# A helical minibinder against a PadR-family regulator

The starting design is a 79-residue minibinder that lays its second and third helices against a transcription regulator PadR N-terminal domain-containing protein from Actinomycetes. None of the binders described here has been made or tested, and both structures and outcomes are computed.

Target sequence: MRRRPDTLLHIEVSILAAGVDLRREGATTFYGFSIAKEIREREGARRLTAHGTLYKALDRMERAGLLASCWEDPLVAARERRPRRRLYEVTSAGEQALAKAQAERPRSTPRPAEGLAGL

Starting binder sequence: HLEEEFLKLFEKFKKNYKSPENAEQFYMKFSKLFKKNESKFSKKQKKKIKSYKKEFFEDMIDEKIDVDKTYKKLLKIFQ

The two are predicted to dock like this:
Amino acid sequence: MRRRPDTLLHIEVSILAAGVDLRREGATTFYGFSIAKEIREREGARRLTAHGTLYKALDRMERAGLLASCWEDPLVAARERRPRRRLYEVTSAGEQALAKAQAERPRSTPRPAEGLAGL
Amino acid sequence: HLEEEFLKLFEKFKKNYKSPENAEQFYMKFSKLFKKNESKFSKKQKKKIKSYKKEFFEDMIDEKIDVDKTYKKLLKIFQ
């Protein structure tokens, strides 16, 4: 109940950031498995810890307009002899929410690492 | 019979267990069936189910699903 509509969970920020990066790389859509793999690769060897959080987040973000979704063309799935994917893409609202969340990160964290990698 | 419904989902998944899309479908249908019947499980069973789902999800993403092990763990939920 205490969820604020404009406050993104860590997993939601991760989804938006990964989705935007995939788009930059030429993949305009993603599905649950592919975004989970992308998040894991981007955030180091860290595994997604909450098994139900990813799919609940995708559903909630779609209802909030941060993602749009559709079913994959059934002919594509049939040719590959597999189930259809539920395809998602980041909307303009999702991009705006991501930018807002990133602007709220403390960049003036004390200890810029001169001679070390910066944060 | 709840156990039977979960086993039917598993048998469908098993037929194409190497497909990430098929594993994802199983995970989602399993989660939905659990949520629909959550009140019918004991605390001990709920704990086993949550652990099962977490392990399956991690194995799915790593593409390391062991079908026999996963089946045996599913059976243990209902023992």
């Amino acid at each position: 109940m205490r969820r604020r509509p404009d406050t993104l969970l860590h997993i939601e920020v991760s989804i938006l950031a990964a989705g935007v990066d995939l788009r930059r790389e030429g993949a305009t859509t993603f599905y649950g498995f592919s975004i989970a793999k992308e998040i894991r690769e981007r955030e180091g060897a860290r595994r997604l810890t909450a098994h139900g959080t990813l799919y609940k987040a995708l559903d909630r973000m779609e209802r909030a307009g941060l993602l749009a979704s559709c079913w994959e063309d059934p002919l594509v799935a049939a040719r590959e002899r597999r189930p259809r994917r539920r395809l998602y893409e980041v909307t303009s609202a999702g991009e705006q929410a991501l930018a807002k969340a990133q602007a709220e990160r403390p960049r003036s964290t004390p200890r810029p690492a001169e001679g070390l990698a910066g944060l | 019979h709840l156990e039977e419904e979960f086993l039917k989902l598993f048998e469908k998944f098993k037929k194409n267990y190497k497909s990430p899309e098929n594993a994802e479908q199983f995970y989602m249908k399993f989660s939905k069936l659990f949520k629909k019947n959550e009140s019918k499980f004991s605390k001990k069973q709920k704990k086993k189910i949550k652990s099962y789902k977490k392990e399956f999800f991690e194995d799915m993403i790593d593409e390391k699903i062991d079908v026999d092990k996963t089946y045996k763990k599913l059976l243990k939920i209902f023992q």

On binder helix 2, Glu21 forms salt bridges with target Arg82 and Arg85, while Glu24 hydrogen-bonds to target Tyr55 and the backbone of Gly32 and Phe33. On helix 3, Phe57 and Ile61 rest against the target's helices, and Asp62 pairs with target Arg40. Each design is built from the best so far, called the reference, and compared with it.

## The surface around target Tyr55

With methionine 28 to tryptophan and lysine 53 to glutamine, the binder is predicted to perform far worse than the reference. Binder Met28 lies against target Tyr55, and Lys53 only grazes target His51. The variant cannot be placed reliably, so crowding by the large indole ring is only a possible cause.

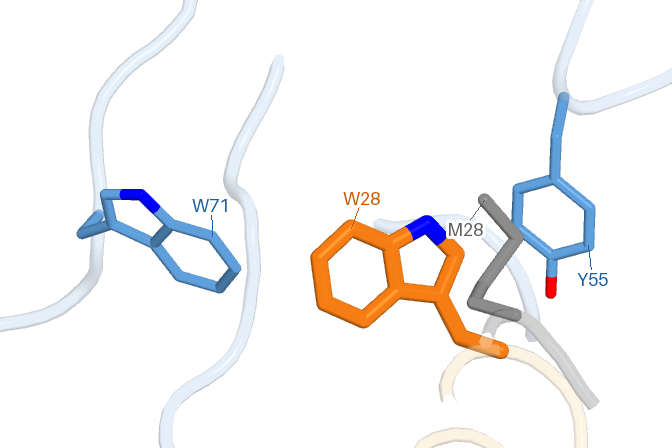
Methionine 28 to tryptophan near target Tyr55 and Trp71, with the old side chain gray, the new one orange and target residues blue. These views use one predicted model apiece and draw its polar contacts as dashes; the text goes by what most predictions agree on, which may be fewer bonds.

Glutamate 21 to valine, glutamate 24 to aspartate and lysine 54 to asparagine together give a predicted regression. Val21 loses the salt bridges and a hydrogen bond to target Tyr31, while Asn54 still touches target His51. Asp24 keeps its bond to target Tyr55 but not those to the target backbone, plausibly because it is a methylene shorter than glutamate.

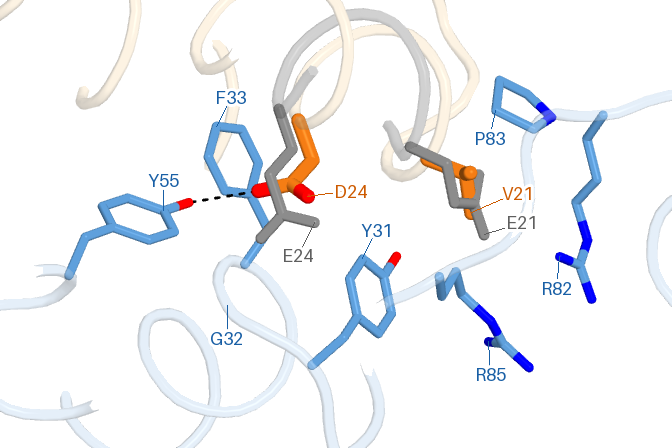
Glutamate 21 to valine and glutamate 24 to aspartate, with target Tyr31, Gly32, Phe33, Tyr55, Arg82 and Arg85.

Introducing methionine 28 to leucine and glutamate 58 to asparagine improves modelled binding. Leu28 covers target Tyr55 with a less flexible side chain, and Asn58 on helix 3 hydrogen-bonds to target Arg40 and Thr49, where the glutamate had no lasting partner. Either could supply the gain, and both enter the reference.

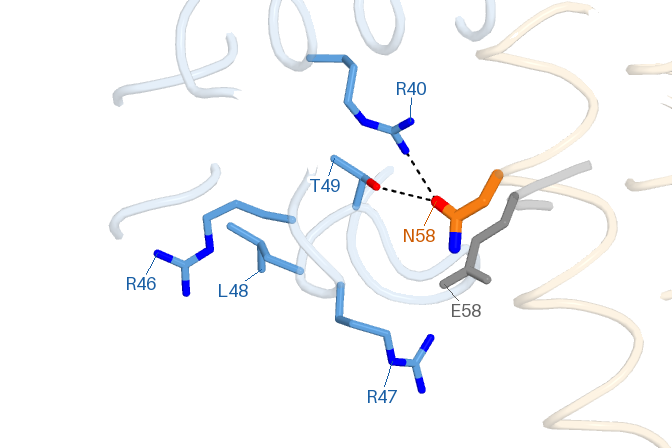
Glutamate 58 to asparagine, with target Arg40 and Arg46 through Thr49.

## Helix 2 and the target's loops

The computed affinity of a design with glutamate 21 to valine and alanine 23 to glycine comes out about even. Val21 still lies against target Tyr31, Arg82 and Arg85, without the polar bonds, and Gly23 brushes target Phe33. Binder Glu24, Tyr27 and Phe57 gain contact with that ring as Pro20 and Glu63 lose it, a rearrangement that may offset the missing bonds. The reference stands.

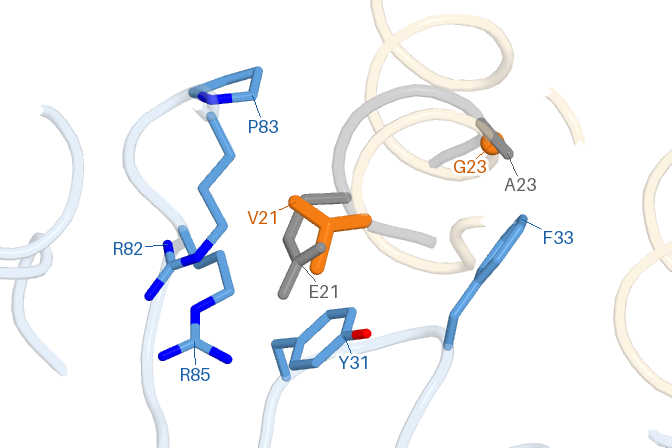
Glutamate 21 to valine and alanine 23 to glycine, with target Tyr31, Phe33, Arg82 and Arg85.

Changing proline 20 to glycine and alanine 23 to glycine hurts predicted binding. Position 20 gives up its contact with target Phe33, and binder Glu21 loses its hold on target Tyr31. Exchanging a rigid proline and a helix-favoring alanine for flexible glycines may loosen the start of helix 2.

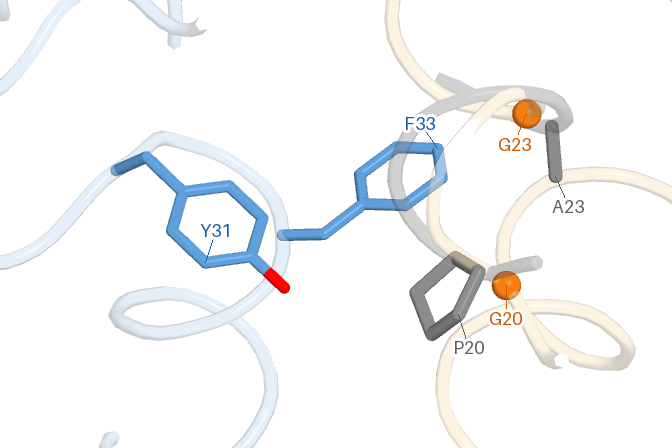
Proline 20 and alanine 23 to glycine, with target Tyr31 and Phe33.

With glutamate 21 to valine, asparagine 22 to phenylalanine and methionine 60 to phenylalanine, modelled recognition of the target is improved. Where Asn22 hardly reaches target Pro83, Phe22 lies against both Pro83 and Arg82, side chains that suit an aromatic face. Phe60 on helix 3 takes over the methionine's contact with target Phe33. The new rings may outweigh the polar bonds lost at position 21, and all three substitutions are carried forward.

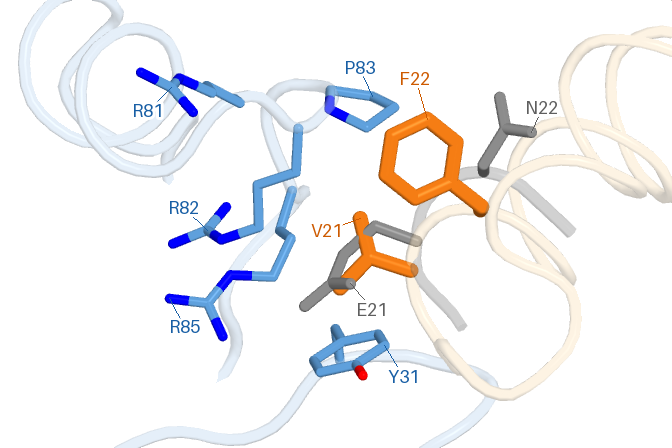
Glutamate 21 to valine and asparagine 22 to phenylalanine, with target Tyr31, Arg82, Pro83 and Arg85.

A design with valine 21 to glutamate and glutamine 25 to serine is predicted to perform better than this reference. The restored carboxylate regains its hydrogen bond to target Tyr31 and its salt bridge with Arg85, while the smaller Ser25 still touches target Pro83. The recovered bonds are a likely cause, though serine may contribute. Both substitutions are kept.

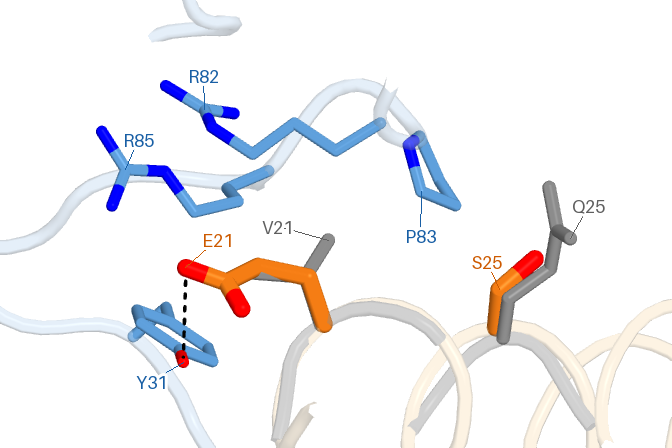
Valine 21 to glutamate and glutamine 25 to serine, with target Tyr31, Arg82, Pro83 and Arg85.

## The carboxylates of helix 2

Glutamate 24 to aspartate with isoleucine 61 to proline is a large predicted regression, leaving no dependable binding geometry. In the reference, Glu24 reaches the backbone of target Gly32 and Phe33, and Ile61 rests among target Phe33, Ala36, Lys37 and Arg40. Aspartate may fall short of that backbone, and proline may distort helix 3.

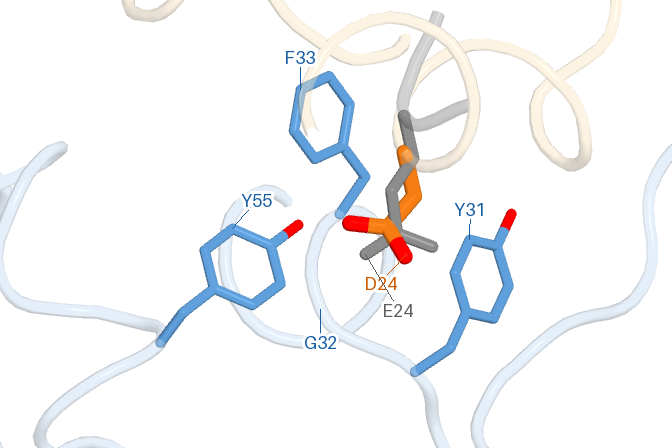
Glutamate 24 to aspartate, overlaid on the reference pose, with target Tyr31, Gly32, Phe33 and Tyr55.

Introducing glutamate 21 to aspartate and leucine 28 to methionine severely impairs computed binding. Asp21 hydrogen-bonds to target Tyr31 and pairs with Arg82 and Arg85, but neither it nor binder Glu24 now nestles against Tyr31. Met28 still meets target Tyr55. These modest shifts do not explain so large a loss.

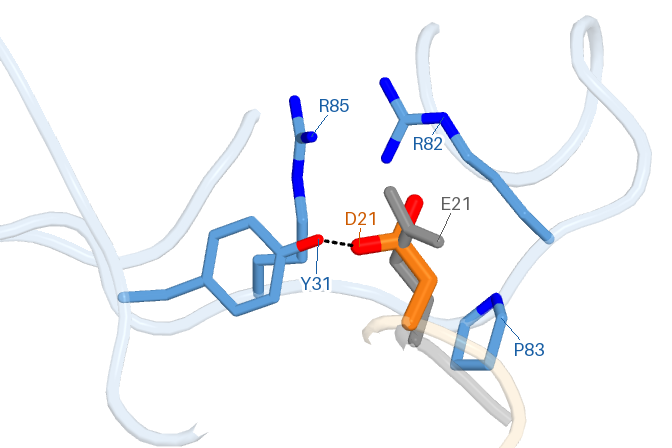
Glutamate 21 to aspartate, with target Tyr31, Arg82, Pro83 and Arg85.

With proline 20 to asparagine and glutamate 24 to histidine, expected affinity comes out far behind, and the binder's placement becomes uncertain. Reference Pro20 leans on target Tyr31, while Glu24 sits at the start of a target helix, where exposed backbone amides favor a negative charge. A bulkier, mostly neutral histidine probably serves poorly there, although the loss of proline may also matter.

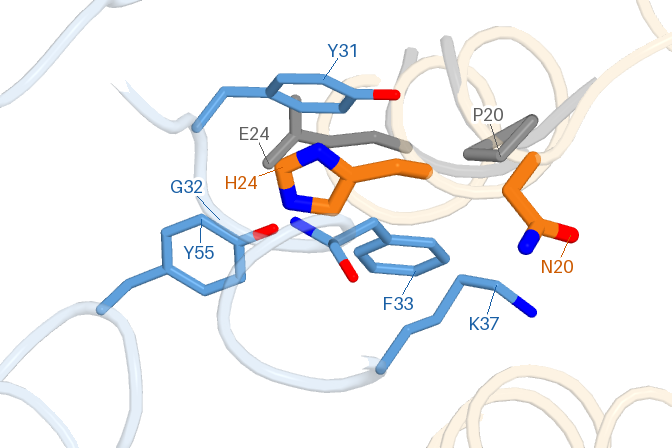
Glutamate 24 to histidine and proline 20 to asparagine, overlaid on the reference pose, with target Tyr31, Gly32, Phe33 and Tyr55.

## The nonpolar patch around target Phe33

Changing serine 25 to glutamate, leucine 28 to phenylalanine and phenylalanine 57 to asparagine greatly hurts predicted binding. Reference Ser25 and Leu28 touch target Pro83 and Tyr55 respectively, and Phe57 fits among target Phe33, Ala36, His51 and Leu54. A small polar amide would probably fill that site badly, but no convincing complex emerges and the three effects cannot be separated.

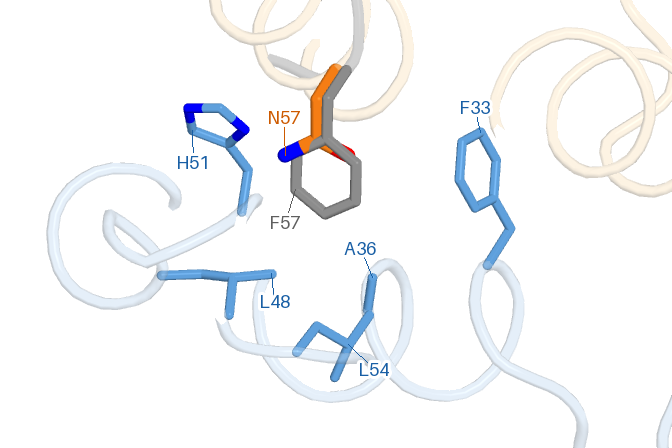
Phenylalanine 57 to asparagine, overlaid on the reference pose, with target Phe33, Ala36, Leu48, His51 and Leu54.

With phenylalanine 57 to serine and isoleucine 61 to glutamate, modelled recognition is far poorer. The original side chains, a helical turn apart, jointly cover target Phe33 and Ala36. The variant finds no reliable position, consistent with a hydroxyl and a carboxylate being poor partners for a nonpolar surface.

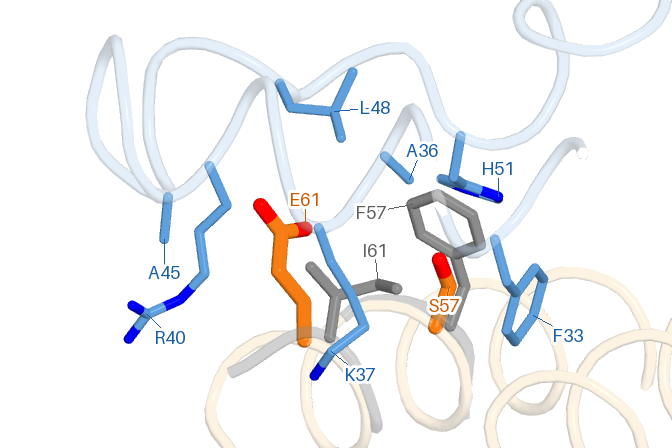
Isoleucine 61 to glutamate and phenylalanine 57 to serine, overlaid on the reference pose, with target Phe33, Ala36, Lys37, Arg40 and His51.

A design with alanine 23 to methionine and tyrosine 27 to phenylalanine is predicted to perform far worse. Reference Ala23 sits against target Phe33, while Tyr27 contacts target Phe33 and Tyr55 and hydrogen-bonds to His51. Methionine may be too large, and phenylalanine lacks tyrosine's hydroxyl, but the variant's placement is too uncertain to confirm either explanation.

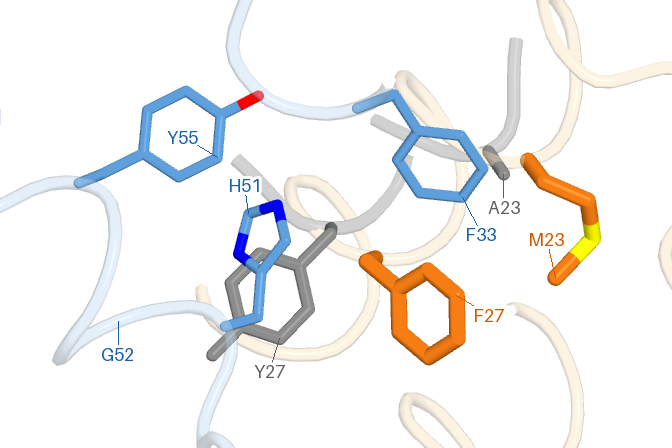
Tyrosine 27 to phenylalanine and alanine 23 to methionine, with target Phe33, His51, Gly52 and Tyr55.

## The target's arginine-rich loop

Glutamate 21 to alanine with leucine 28 to methionine is a predicted regression. Ala21 merely touches target Arg85, without the salt bridge or the bond to Tyr31, and Met28 stays on target Tyr55. The earlier aspartate design with the same methionine falls further, suggesting that negative charge alone is not enough at position 21.

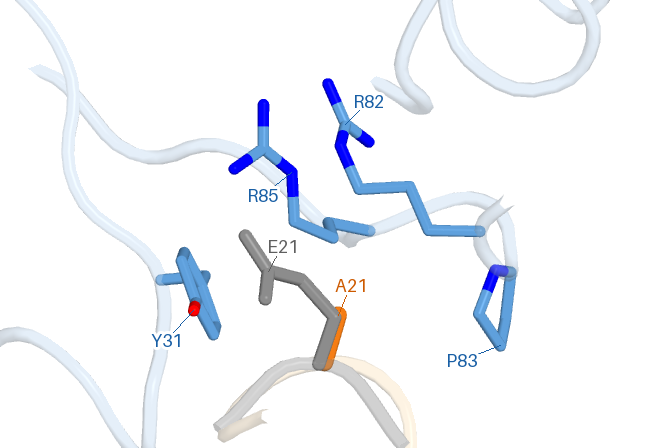
Glutamate 21 to alanine, with target Tyr31, Arg82, Pro83 and Arg85.

Introducing glutamate 21 to glutamine and phenylalanine 56 to leucine impairs computed binding. The neutral Gln21 preserves the hydrogen bond to target Tyr31 but cannot form a salt bridge with Arg85. On helix 3, Leu56 loses the ring's contact with target Phe33. Either loss could account for the result.

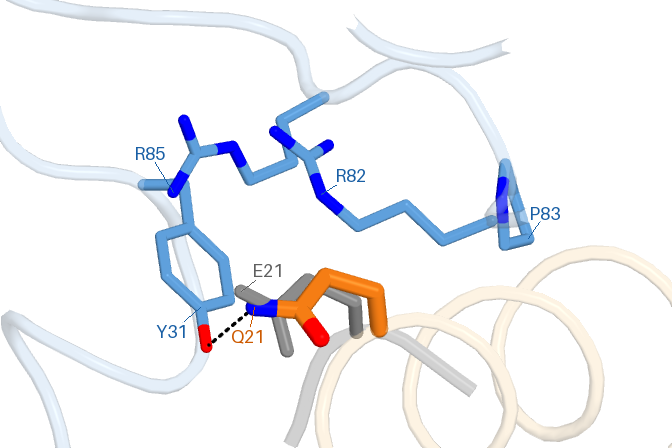
Glutamate 21 to glutamine, with target Tyr31, Arg82, Pro83 and Arg85.

With phenylalanine 22 to glutamate and asparagine 58 to glutamate, predicted affinity comes out far behind. Glu22 touches target Pro83 but loses the contact with Arg82 and gains no salt bridge. At position 58, neither the present reference nor the variant has a persistent partner. Binder Ile61 also slips off target Phe33, so reduced packing is a plausible cause.

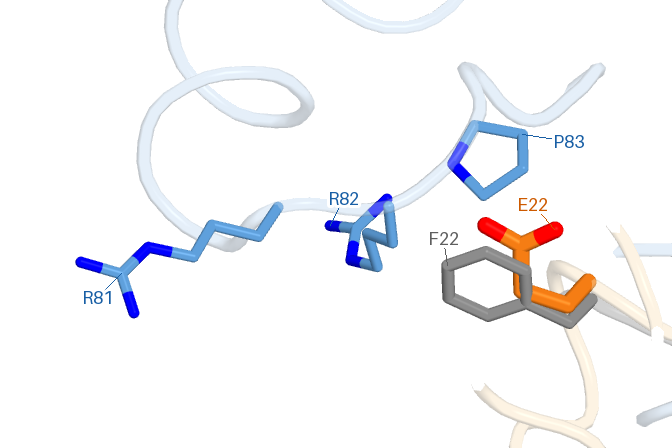
Phenylalanine 22 to glutamate, with target Arg81, Arg82 and Pro83.

Changing glutamate 21 to aspartate and lysine 54 to threonine hurts modelled binding. Asp21 bonds to target Tyr31, Arg82 and Arg85, but comes close to the like charge of target Glu80. Thr54 no longer reaches target His51. Repulsion or lost packing may outweigh the added polar bonds.

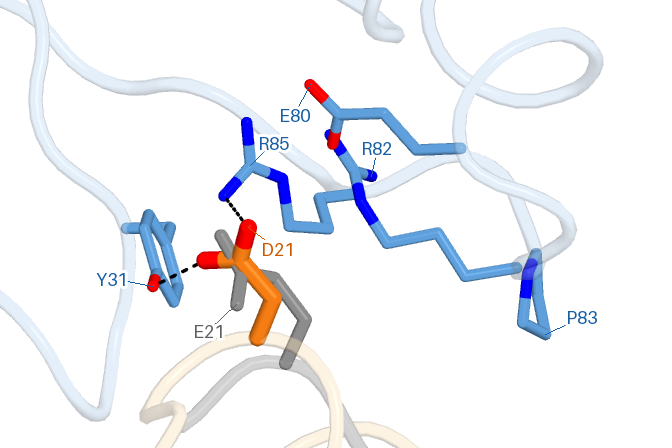
Glutamate 21 to aspartate, with target Tyr31, Glu80, Arg82 and Arg85.

## The binder's loops and the end of helix 3

With histidine 1 to aspartate and tyrosine 17 to proline, predicted recognition is about equal to that of the reference. Both positions lie in binder loops and make no sustained contact with the target before or after. Neither substitution is kept.

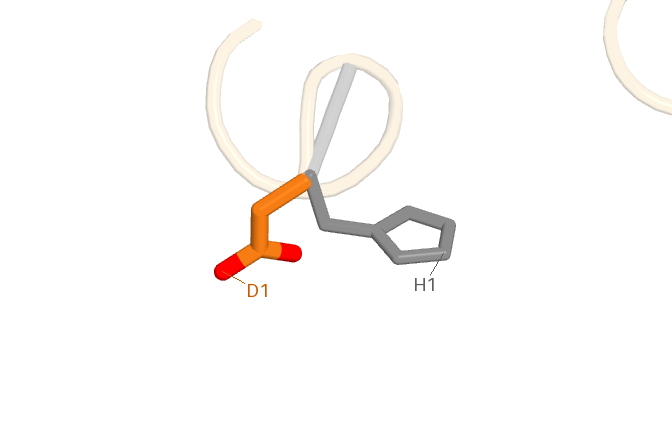
Histidine 1 to aspartate, with no target residue near enough to draw.

A design with phenylalanine 60 to methionine and aspartate 62 to glutamate is predicted to perform worse. Met60 still meets target Phe33, and Glu62 keeps the salt bridge with target Arg40. Binder Ala23 and Glu24 lose their packing against Phe33, however, as Pro20 and Glu63 move onto it. The fit may be less favorable, but the contacts give no clear cause.

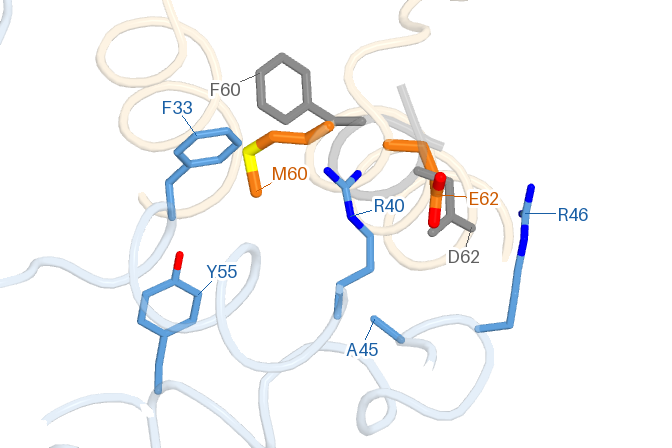
Aspartate 62 to glutamate and phenylalanine 60 to methionine, with target Phe33, Arg40 and Tyr55.

## The interface as a whole

The best design is the reference established by valine 21 to glutamate and glutamine 25 to serine. It differs from the start in carrying Phe22, Ser25, Leu28, Asn58 and Phe60. It is predicted to bind far better than the starting design, and its interface is modelled with confidence.

Final binder sequence: HLEEEFLKLFEKFKKNYKSPEFAESFYLKFSKLFKKNESKFSKKQKKKIKSYKKEFFNDFIDEKIDVDKTYKKLLKIFQ

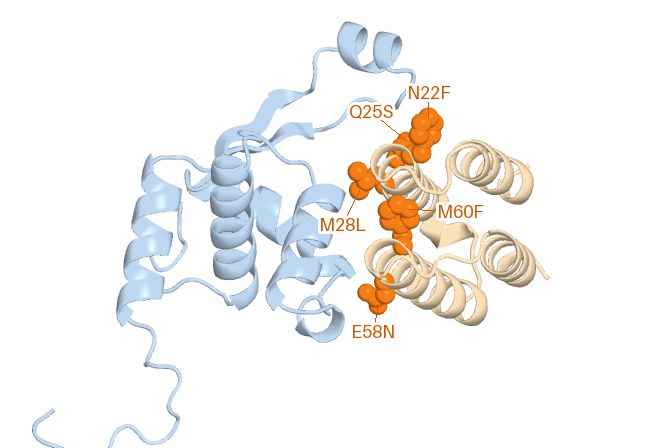
The final complex, with the target pale blue, the binder pale orange and side chains that differ from the start as orange spheres.

Because the substitutions come in groups, preferences at single positions remain inferences. On binder helix 2, the predictions favor glutamate at 24, long enough to reach target Tyr55 and the backbone of Gly32 and Phe33. They also favor glutamate at 21, facing target Tyr31 and Arg85, although valine is tolerated in some combinations. An aromatic ring at 22 suits target Arg82 and Pro83. Proline at 20, alanine at 23, serine at 25, tyrosine at 27 and leucine at 28 complete this face.

On helix 3, the predictions favor a nonpolar cluster of Phe56, Phe57, Phe60 and Ile61 around target Phe33, bordered by binder Asp62 and Glu63 paired with target Arg40 and Lys37. They disfavor designs that shorten either key glutamate to aspartate, put polar side chains at 57 or 61, place proline at 61, replace the ring at 22 with an acid, or add bulk at 23 or 28.